# Mutating a nanobody against mitotic centromere-associated kinesin

The target was a sequence from mitotic centromere-associated kinesin (Boreoeutheria), and the binder was a 126-residue nanobody. All structures and outcomes here are model predictions, not experimental results.

Target sequence: MEGEEINKSLLALKECIRALGKNKAQTPFLESKLTQMSSFKEAMTQIRELEERAVEELKKIIQGPGWLELSKMTEQPEYDLETFVNKVESALDQQAKHFTALQDVNKTLRLAIQLEE

Starting design: QVQLQESGGGLVQAGGSLRLSCAASGSTSGIDVTGWYRQAPGKEREFVAGILPADLTVYADSVKGRFTISRDNAKNTVYLQMNSLKPEDTAVYYCAVIVDVTDRRSIFNPKSMDYWGQGTQVTVSS

A model of the two together, with the target as the first chain:
């Protein structure tokens, strides 16, 4: 009974990954019964949201925290070493959070993909 | 090494709510999978809910819509909010984790878990 319930939840996730994988653009929803399951719809929503979060984190990493502006600070007549160090520390902390968030999303997607095997 | 401590169990009437906590300590940065499991007397330990690093969640069908797994990374704690409790939910509840996951195919199977807590009793009276 309990093993049957966990199998249904895992099946829904596996089928969601399969539908999104190699046949994503042309995969027909041949099992209309499966696609009507609330567990399948929830799995699809979760995976799509993870994809969007990964892209958002990538965009923030690419945009950066103003690296060019930071690199020019030491050339200014009003330059202050402590202010520079503080700004670099803040920039590093911001970027580290984006890298960590992306790592978590990517690990989660990797784990979901491995369920298909 | 990871140590897990569950708390929040107790006696509650049917229809009531409880929130379980699973506090992790030790080398917690490598935790990739956290799951809640339960074992009623005379039964095998069964999966209840699981959570992955980016908060992908999975639930057993028997608890879906009533239970919610969540995480507070600042406290290294995973929660199980249990609403609309039924006598059938009576069991010892365990949290368990997998650290530094490899290519495993059964990440929610109890046999795949690296570390377990001691358990907390939940009793739901009719």
């Amino acid at each position: 009974m309990e093993g049957e319930e966990i199998n249904k939840s895992l099946l829904a996730l596996k089928e969601c990954i399969r539908a999104l994988g190699k046949n994503k653009a042309q995969t027909p929803f041949l099992e209309s019964k499966l696609t009507q399951m609330s567990s399948f719809k929830e799995a699809m929503t979760q995976i799509r949201e993870l994809e969007e979060r990964a892209v958002e984190e990538l965009k923030k990493i690419i945009q950066g925290p103003g690296w060019l502006e930071l690199s020019k600070m030491t050339e200014q007549p009003e330059y202050d070493l402590e202010t520079f160090v503080n700004k670099v520390e803040s920039a590093l902390d911001q970027q580290a959070k984006h890298f960590t968030a992306l790592q978590d999303v990517n690990k989660t997607l990797r784990l979901a993909i491995q369920l298909e095997e | 090494q990871v140590q897990l401590q569950e708390s929040g169990g107790g006696l509650v009437q049917a229809g009531g709510s409880l929130r379980l906590s699973c506090a992790a300590s030790g080398s917690t940065s490598g935790i990739d999978v956290t799951g809640w499991y339960r074992q009623a007397p005379g039964k095998e330990r069964e999966f209840v809910a699981g959570i992955l690093p980016a908060d992908l969640t999975v639930y057993a069908d028997s608890v879906k819509g009533r239970f919610t797994i969540s995480r507070d990374n600042a406290k290294n704690t995973v929660y199980l909010q249990m609403n609309s409790l039924k006598p059938e939910d009576t069991a010892v509840y365990y949290c368990a984790v997998i650290v530094d996951v490899t290519d495993r195919r059964s990440i929610f199977n109890p046999k795949s878990m690296d570390y377990w807590g001691q358990g907390t009793q939940v009793t739901v009276s009719s």

Residues are numbered sequentially along each chain, without an antibody numbering scheme.

The starting design sat against a largely helical surface. In CDR2, L52, P53, A54 and L56 covered a patch that included target L13, L50, D104, V105, T108 and L111, while T57 and Y59 hydrogen-bonded to target Q46 and S9. In CDR3, V101, I107 and F108 lay against hydrophobic target residues I6, L10, L111 and L115. Binder D32 and K64 formed salt bridges with target K107 and E42, and framework E46 sat near the like-charged target E5.

Each trial was compared with the template, the highest-ranking design up to that point. Mutations always refer to the binder.

## Trial 1: L56I+R105K

Binder L56 in CDR2 nestled against target L13, L50 and T108, while R105 in CDR3 only grazed target Q114. The variant ranked lower than the template. The model could not place it with confidence, so no new contacts could be read. Isoleucine branches closer to the backbone than leucine and may have fitted this patch less well, though R105K could also have contributed.

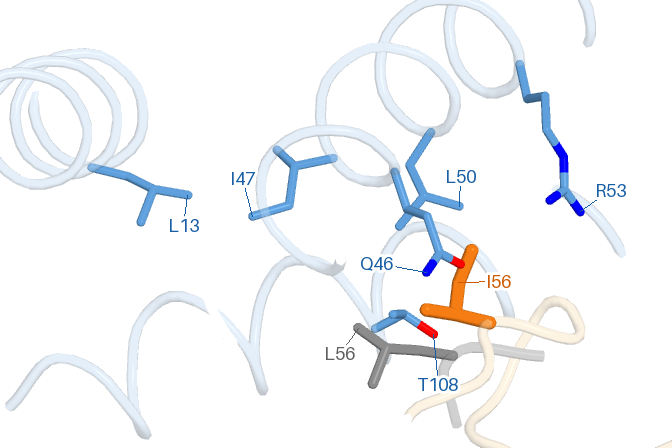
L56I is shown near target L13, L50 and T108, with the old side chain gray, the new one orange and target residues blue. The close-ups each come from a single predicted structure, whose polar contacts are dashed; the discussion ignores those that don't recur across predictions.

## Trial 2: A54T+D103H

Binder A54 lay against target D104, V105 and T108, and its backbone hydrogen-bonded to target R53 and T108. Binder D103 brushed target Q114. Predicted binding was greatly reduced, and no reliable pose emerged. A methyl group so closely surrounded may leave no room for threonine, but the histidine's share is unknown.

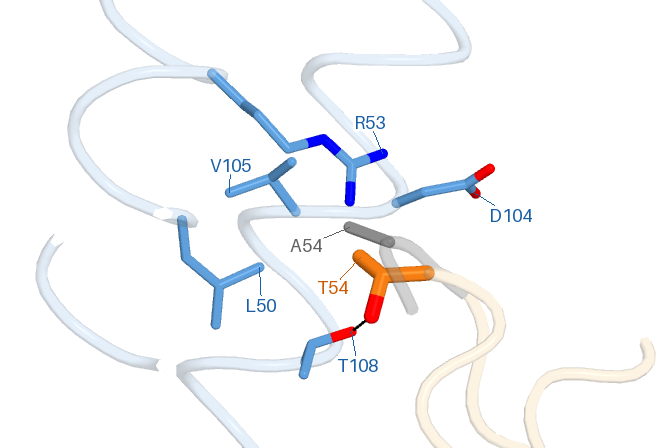
A54T is shown with target R53, D104, V105 and T108.

## Trial 3: D55S+R105K

Both binder residues were peripheral, D55 lightly touching target Q46 and R105 skimming target Q114. This pair came out behind in the prediction, with an uncertain placement. Such faint contacts do not explain the loss.

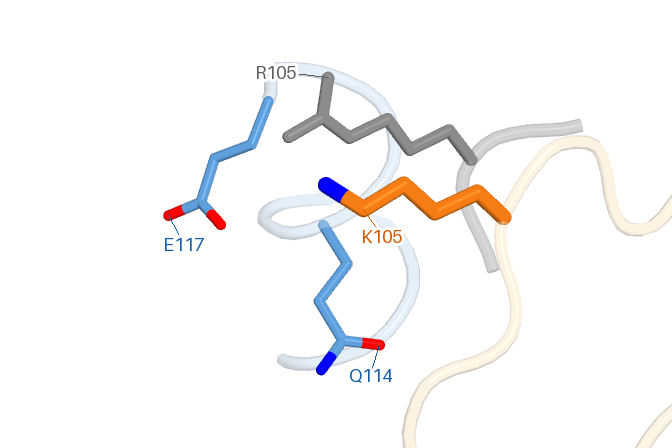
R105K is shown with target Q114 and E117.

## Trial 4: L56I+I107Y

Binder L56 rested on target L13, L50 and T108, and binder I107 on target L111 and L115. The model judged the variant much less likely to bind and settled on no convincing pose. The drop exceeded that of trial 1, which shared L56I, hinting that a bulky tyrosine with a polar tip suited the two target leucines poorly.

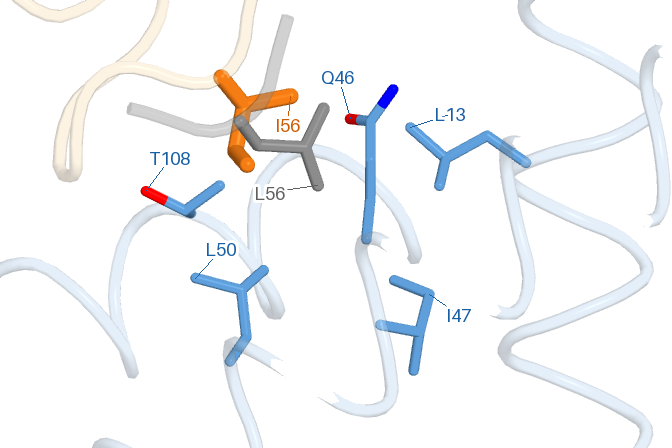
L56I is shown among target L13, Q46, I47, L50 and T108.

## Trial 5: V33T+I107V

Binder V33 in CDR1 just reached target L111, while I107 leaned on target L111 and L115. The variant ranked lower, and its position on the target was unresolved. Both mutations removed nonpolar surface, which may have thinned the cover over those leucines. With trial 4, this suggested that isoleucine fitted better here than a larger or smaller residue, although neither replacement was tested alone.

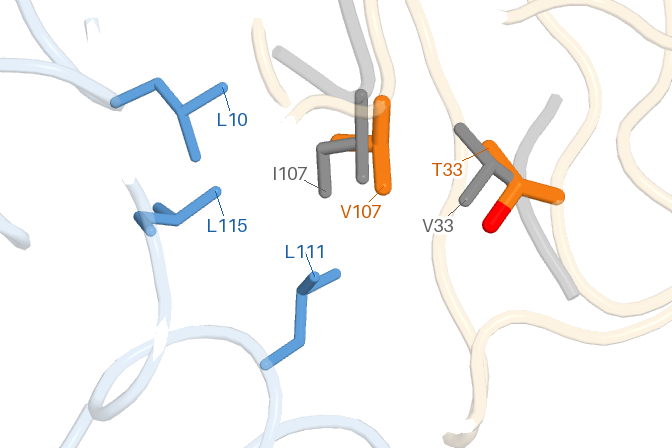
I107V and V33T are shown with target L10, L111 and L115.

## Trial 6: L52F+A54Q

Binder L52 contacted target T108 and L111, and A54 was tucked beside target D104, V105 and T108. The mutations were predicted to destabilize the complex severely, leaving no trustworthy pose. Both enlarged side chains at a close-fitting surface, so crowding was a plausible cause.

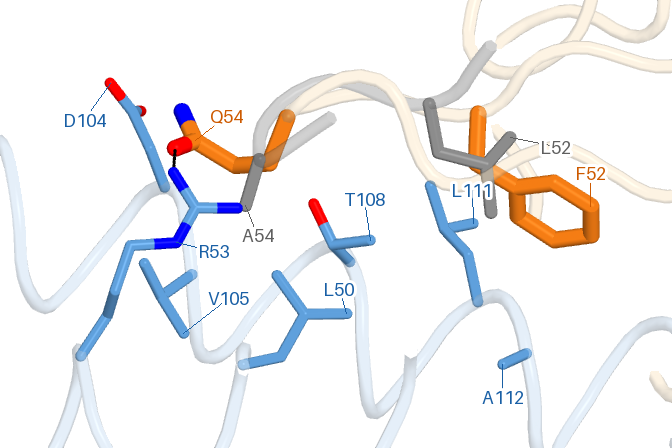
A54Q and L52F are shown with target R53, D104, V105, T108 and L111.

## Trial 7: L56K+R105K

The mutations replaced binder L56, seated on target L13, L50 and T108, and R105, at the fringe near target Q114. The design fell far behind in the prediction and could not be placed reliably. The loss was larger than with L56I+R105K, pointing to the lysine at position 56. Burying a charge between target leucines would probably be costly.

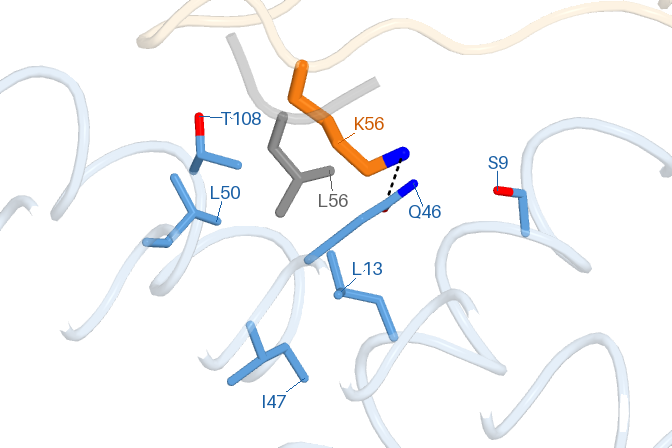
L56K is shown among target L13, Q46, L50 and T108.

## Trial 8: Y59D+R104I

Binder Y59 made a backbone hydrogen bond to target S9, and binder R104 had only a glancing contact with target Q114. Predicted binding was greatly improved, and this variant became the template.

The pose shifted. Binder I104 now lay against target L10 and L115, and the backbone of D59 bonded to target N7. Binder P53 and D61 gained backbone hydrogen bonds to target T108 and E2, although D61 also came near the negative charge of E2. The like-charge pairing of binder E46 with target E5 disappeared, as did the contacts of binder F47 with target I6 and binder L52 with target L111.

Replacing a charged side chain with a hydrophobic one beside two leucines was a likely benefit, and relief of repulsion may have helped. The two mutations arrived together, so neither can take the credit alone.

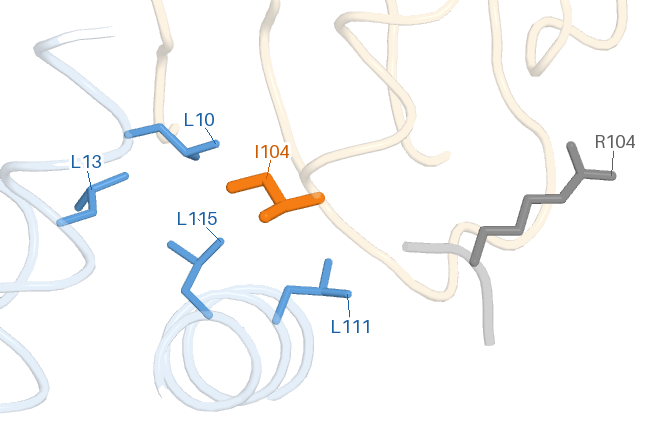
R104I is shown with target L10, L13, L111 and L115, the old binder laid onto the new pose.

## Trial 9: P53N+A54N

In the new template, binder P53 touched target D104 and A54 touched target D104 and V105. Their backbones bonded to target T108 and R53, respectively. The double asparagine ranked far lower and yielded no dependable pose. Losing proline may have loosened the loop, and a larger residue at 54 again accompanied a steep drop, consistent with limited space.

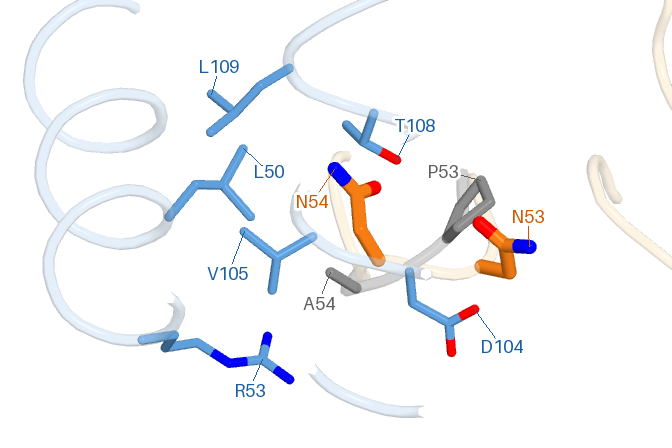
A54N and P53N are shown with target R53, D104, V105 and T108, the variant laid onto the earlier design's pose.

## Trial 10: D55E+R105K

Binder D55 still only brushed target Q46, but R105 now lay along target E4 and L115 and hydrogen-bonded to the L115 backbone. By the model, this variant was far less likely to bind.

Binder E55 grazed target Q46 and R53, while K105 kept only the contact with target E4. Binder D61 lost target E2, and new contacts of binder L52 with target L111 and binder L56 with target Q46 evidently did not compensate. Lysine's smaller head group may have cost the grip on target L115, but the contacts do not clearly account for so large a drop.

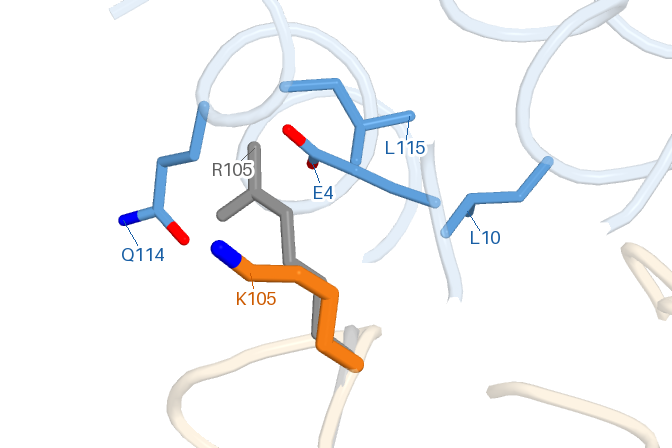
R105K is shown with target E4, L10, Q114 and L115.

## Trial 11: D59P+R105K

Binder D59 bonded through its backbone to target N7, and R105 engaged target E4 and L115. Predicted binding was essentially unchanged, and the template was kept.

Binder P59 preserved the backbone bond to target N7, while K105 only skimmed target L10 and L115. Binder L56 lost target L50, and binder D61 lost both its bond to target E2 and the accompanying like-charge pairing. Position 59 therefore seemed to act largely through its backbone. R105K was tolerated here, which casts suspicion on D55E in trial 10, unless proline offset a cost of the lysine.

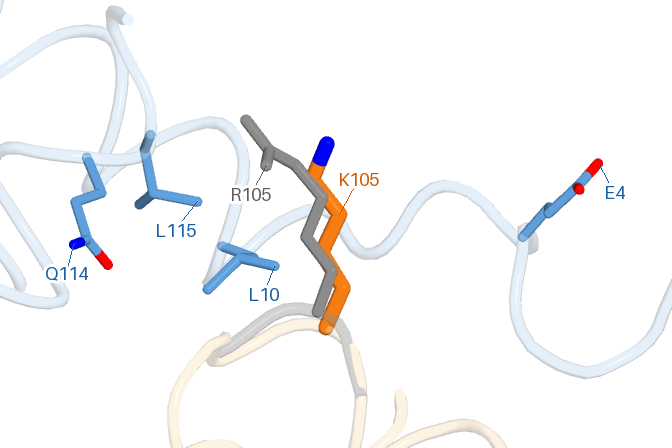
R105K is shown beside target E4, L10, Q114 and L115.

## Trial 12: D32G+F108L

Binder D32 formed a salt bridge with target K107, and binder F108 rested against target E4, N7 and L10. The prediction put this variant far behind. The pose moved: G32 had no lasting target contact, binder L108 met target M37 instead, and binder D61 left target E2. Removing a charge pair and a broad aromatic surface together probably released two anchors, whose separate importance remained unknown.

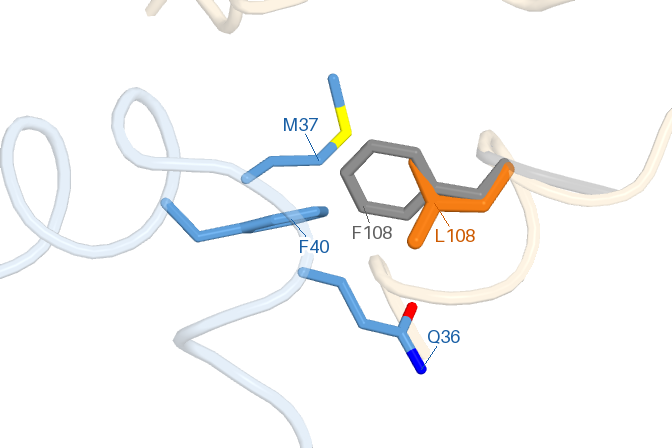
F108L is shown with target Q36, M37 and F40, the old binder laid onto the new pose.

## Trial 13: T102V+D103L

Binder T102 lightly touched target L111 and Q114, and D103 just reached target L111. Predicted binding dropped sharply, with no clear placement. These marginal contacts offer little explanation. The polar residues may have supported the shape of CDR3, an idea that also fits the loss with D103H in trial 2.

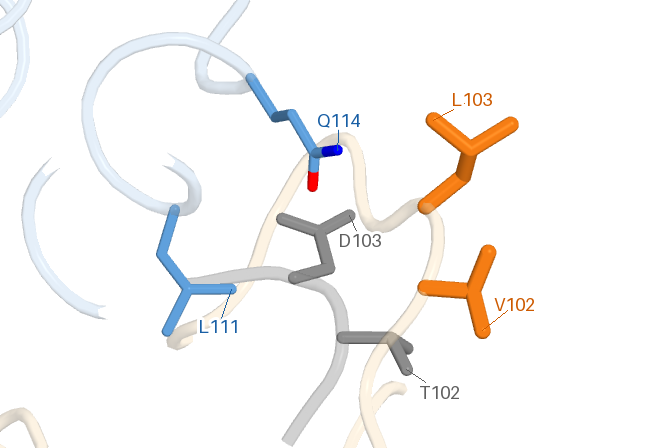
T102V and D103L are shown with target L111 and Q114.

## Trial 14: V58L+V99T

Binder V58 sat against target S9, whereas V99 in CDR3 had no persistent contact with the target. The variant ranked higher and became the template, with Y59D+R104I carried along.

Binder L58 still rested on target S9, and T99 stayed off the interface. Nearby, binder T57 regained a hydrogen bond to target Q46, and D59 gained one to target S9. Binder D61 no longer pressed against target E2, nor I104 against target L10. Leucine may have settled CDR2 into better hydrogen-bonding geometry, though an indirect effect of T99 could not be excluded.

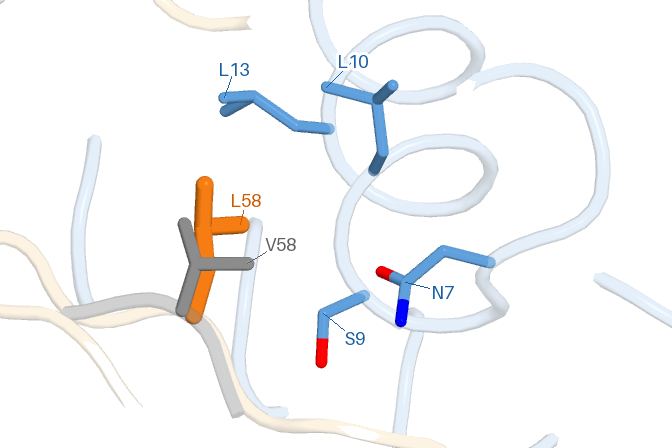
V58L is shown with target N7, S9, L10 and L13.

## Trial 15: D59S+V101D

Binder D59 made backbone bonds to target N7 and S9 and a further hydrogen bond to S9. Binder V101 grazed target K107 and L111. The pair was predicted to destabilize the complex greatly, and the model found no credible pose. Since position 59 had earlier tolerated proline, the likelier cause was the new charge near target L111, despite the neighboring lysine. A cost from serine remained possible.

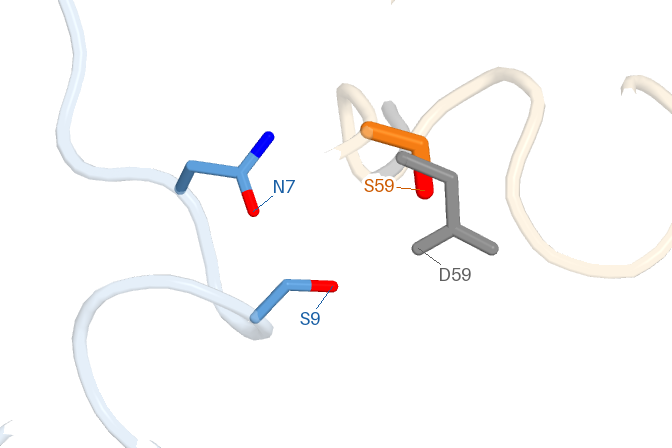
D59S is shown with target N7 and S9.

## The final design

The best design was the template from trial 14, carrying V58L+Y59D+V99T+R104I. It ranked far higher than the starting design, and its predicted interface was moderately confident.

Final sequence: QVQLQESGGGLVQAGGSLRLSCAASGSTSGIDVTGWYRQAPGKEREFVAGILPADLTLDADSVKGRFTISRDNAKNTVYLQMNSLKPEDTAVYYCAVITDVTDIRSIFNPKSMDYWGQGTQVTVSS

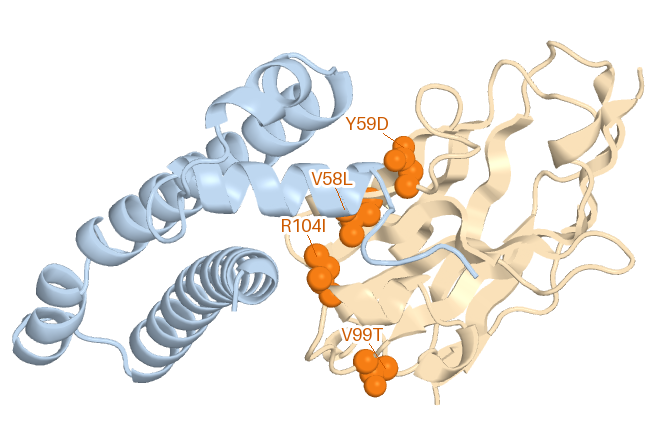
The whole final complex is shown with the target pale blue, the binder pale orange and the side chains that differ from the start as orange spheres.

## What this target wants from a binder

The predictions favored a close-fitting CDR2: leucine at binder position 52, proline at 53, a small alanine at 54 against target D104 and V105, and leucine at 56 over target L13, L50 and T108. Beside these, binder T57, D59, D61 and K64 supplied hydrogen bonds to target Q46, N7, K8 and S9. Leucine at 58 accompanied a gain, and position 59 appeared to depend more on backbone placement than on a particular side chain.

In CDR3, the favored design had hydrophobic I104 against target L115, aromatic F108 over target E4, N7 and L10, and R105 along target E4 and L115. The acidic binder residues D32 and D100 paired with target K107.

The predictions argued against enlarging binder positions 52 and 54, putting isoleucine or a charge at 56, adding a charge at 101, and removing D32 and F108 together. Variants that replaced binder D55, I107 or the polar T102 and D103 also came out behind, so even residues with light contacts were not safely interchangeable. Because every trial changed two residues, these preferences for single positions remain inferences.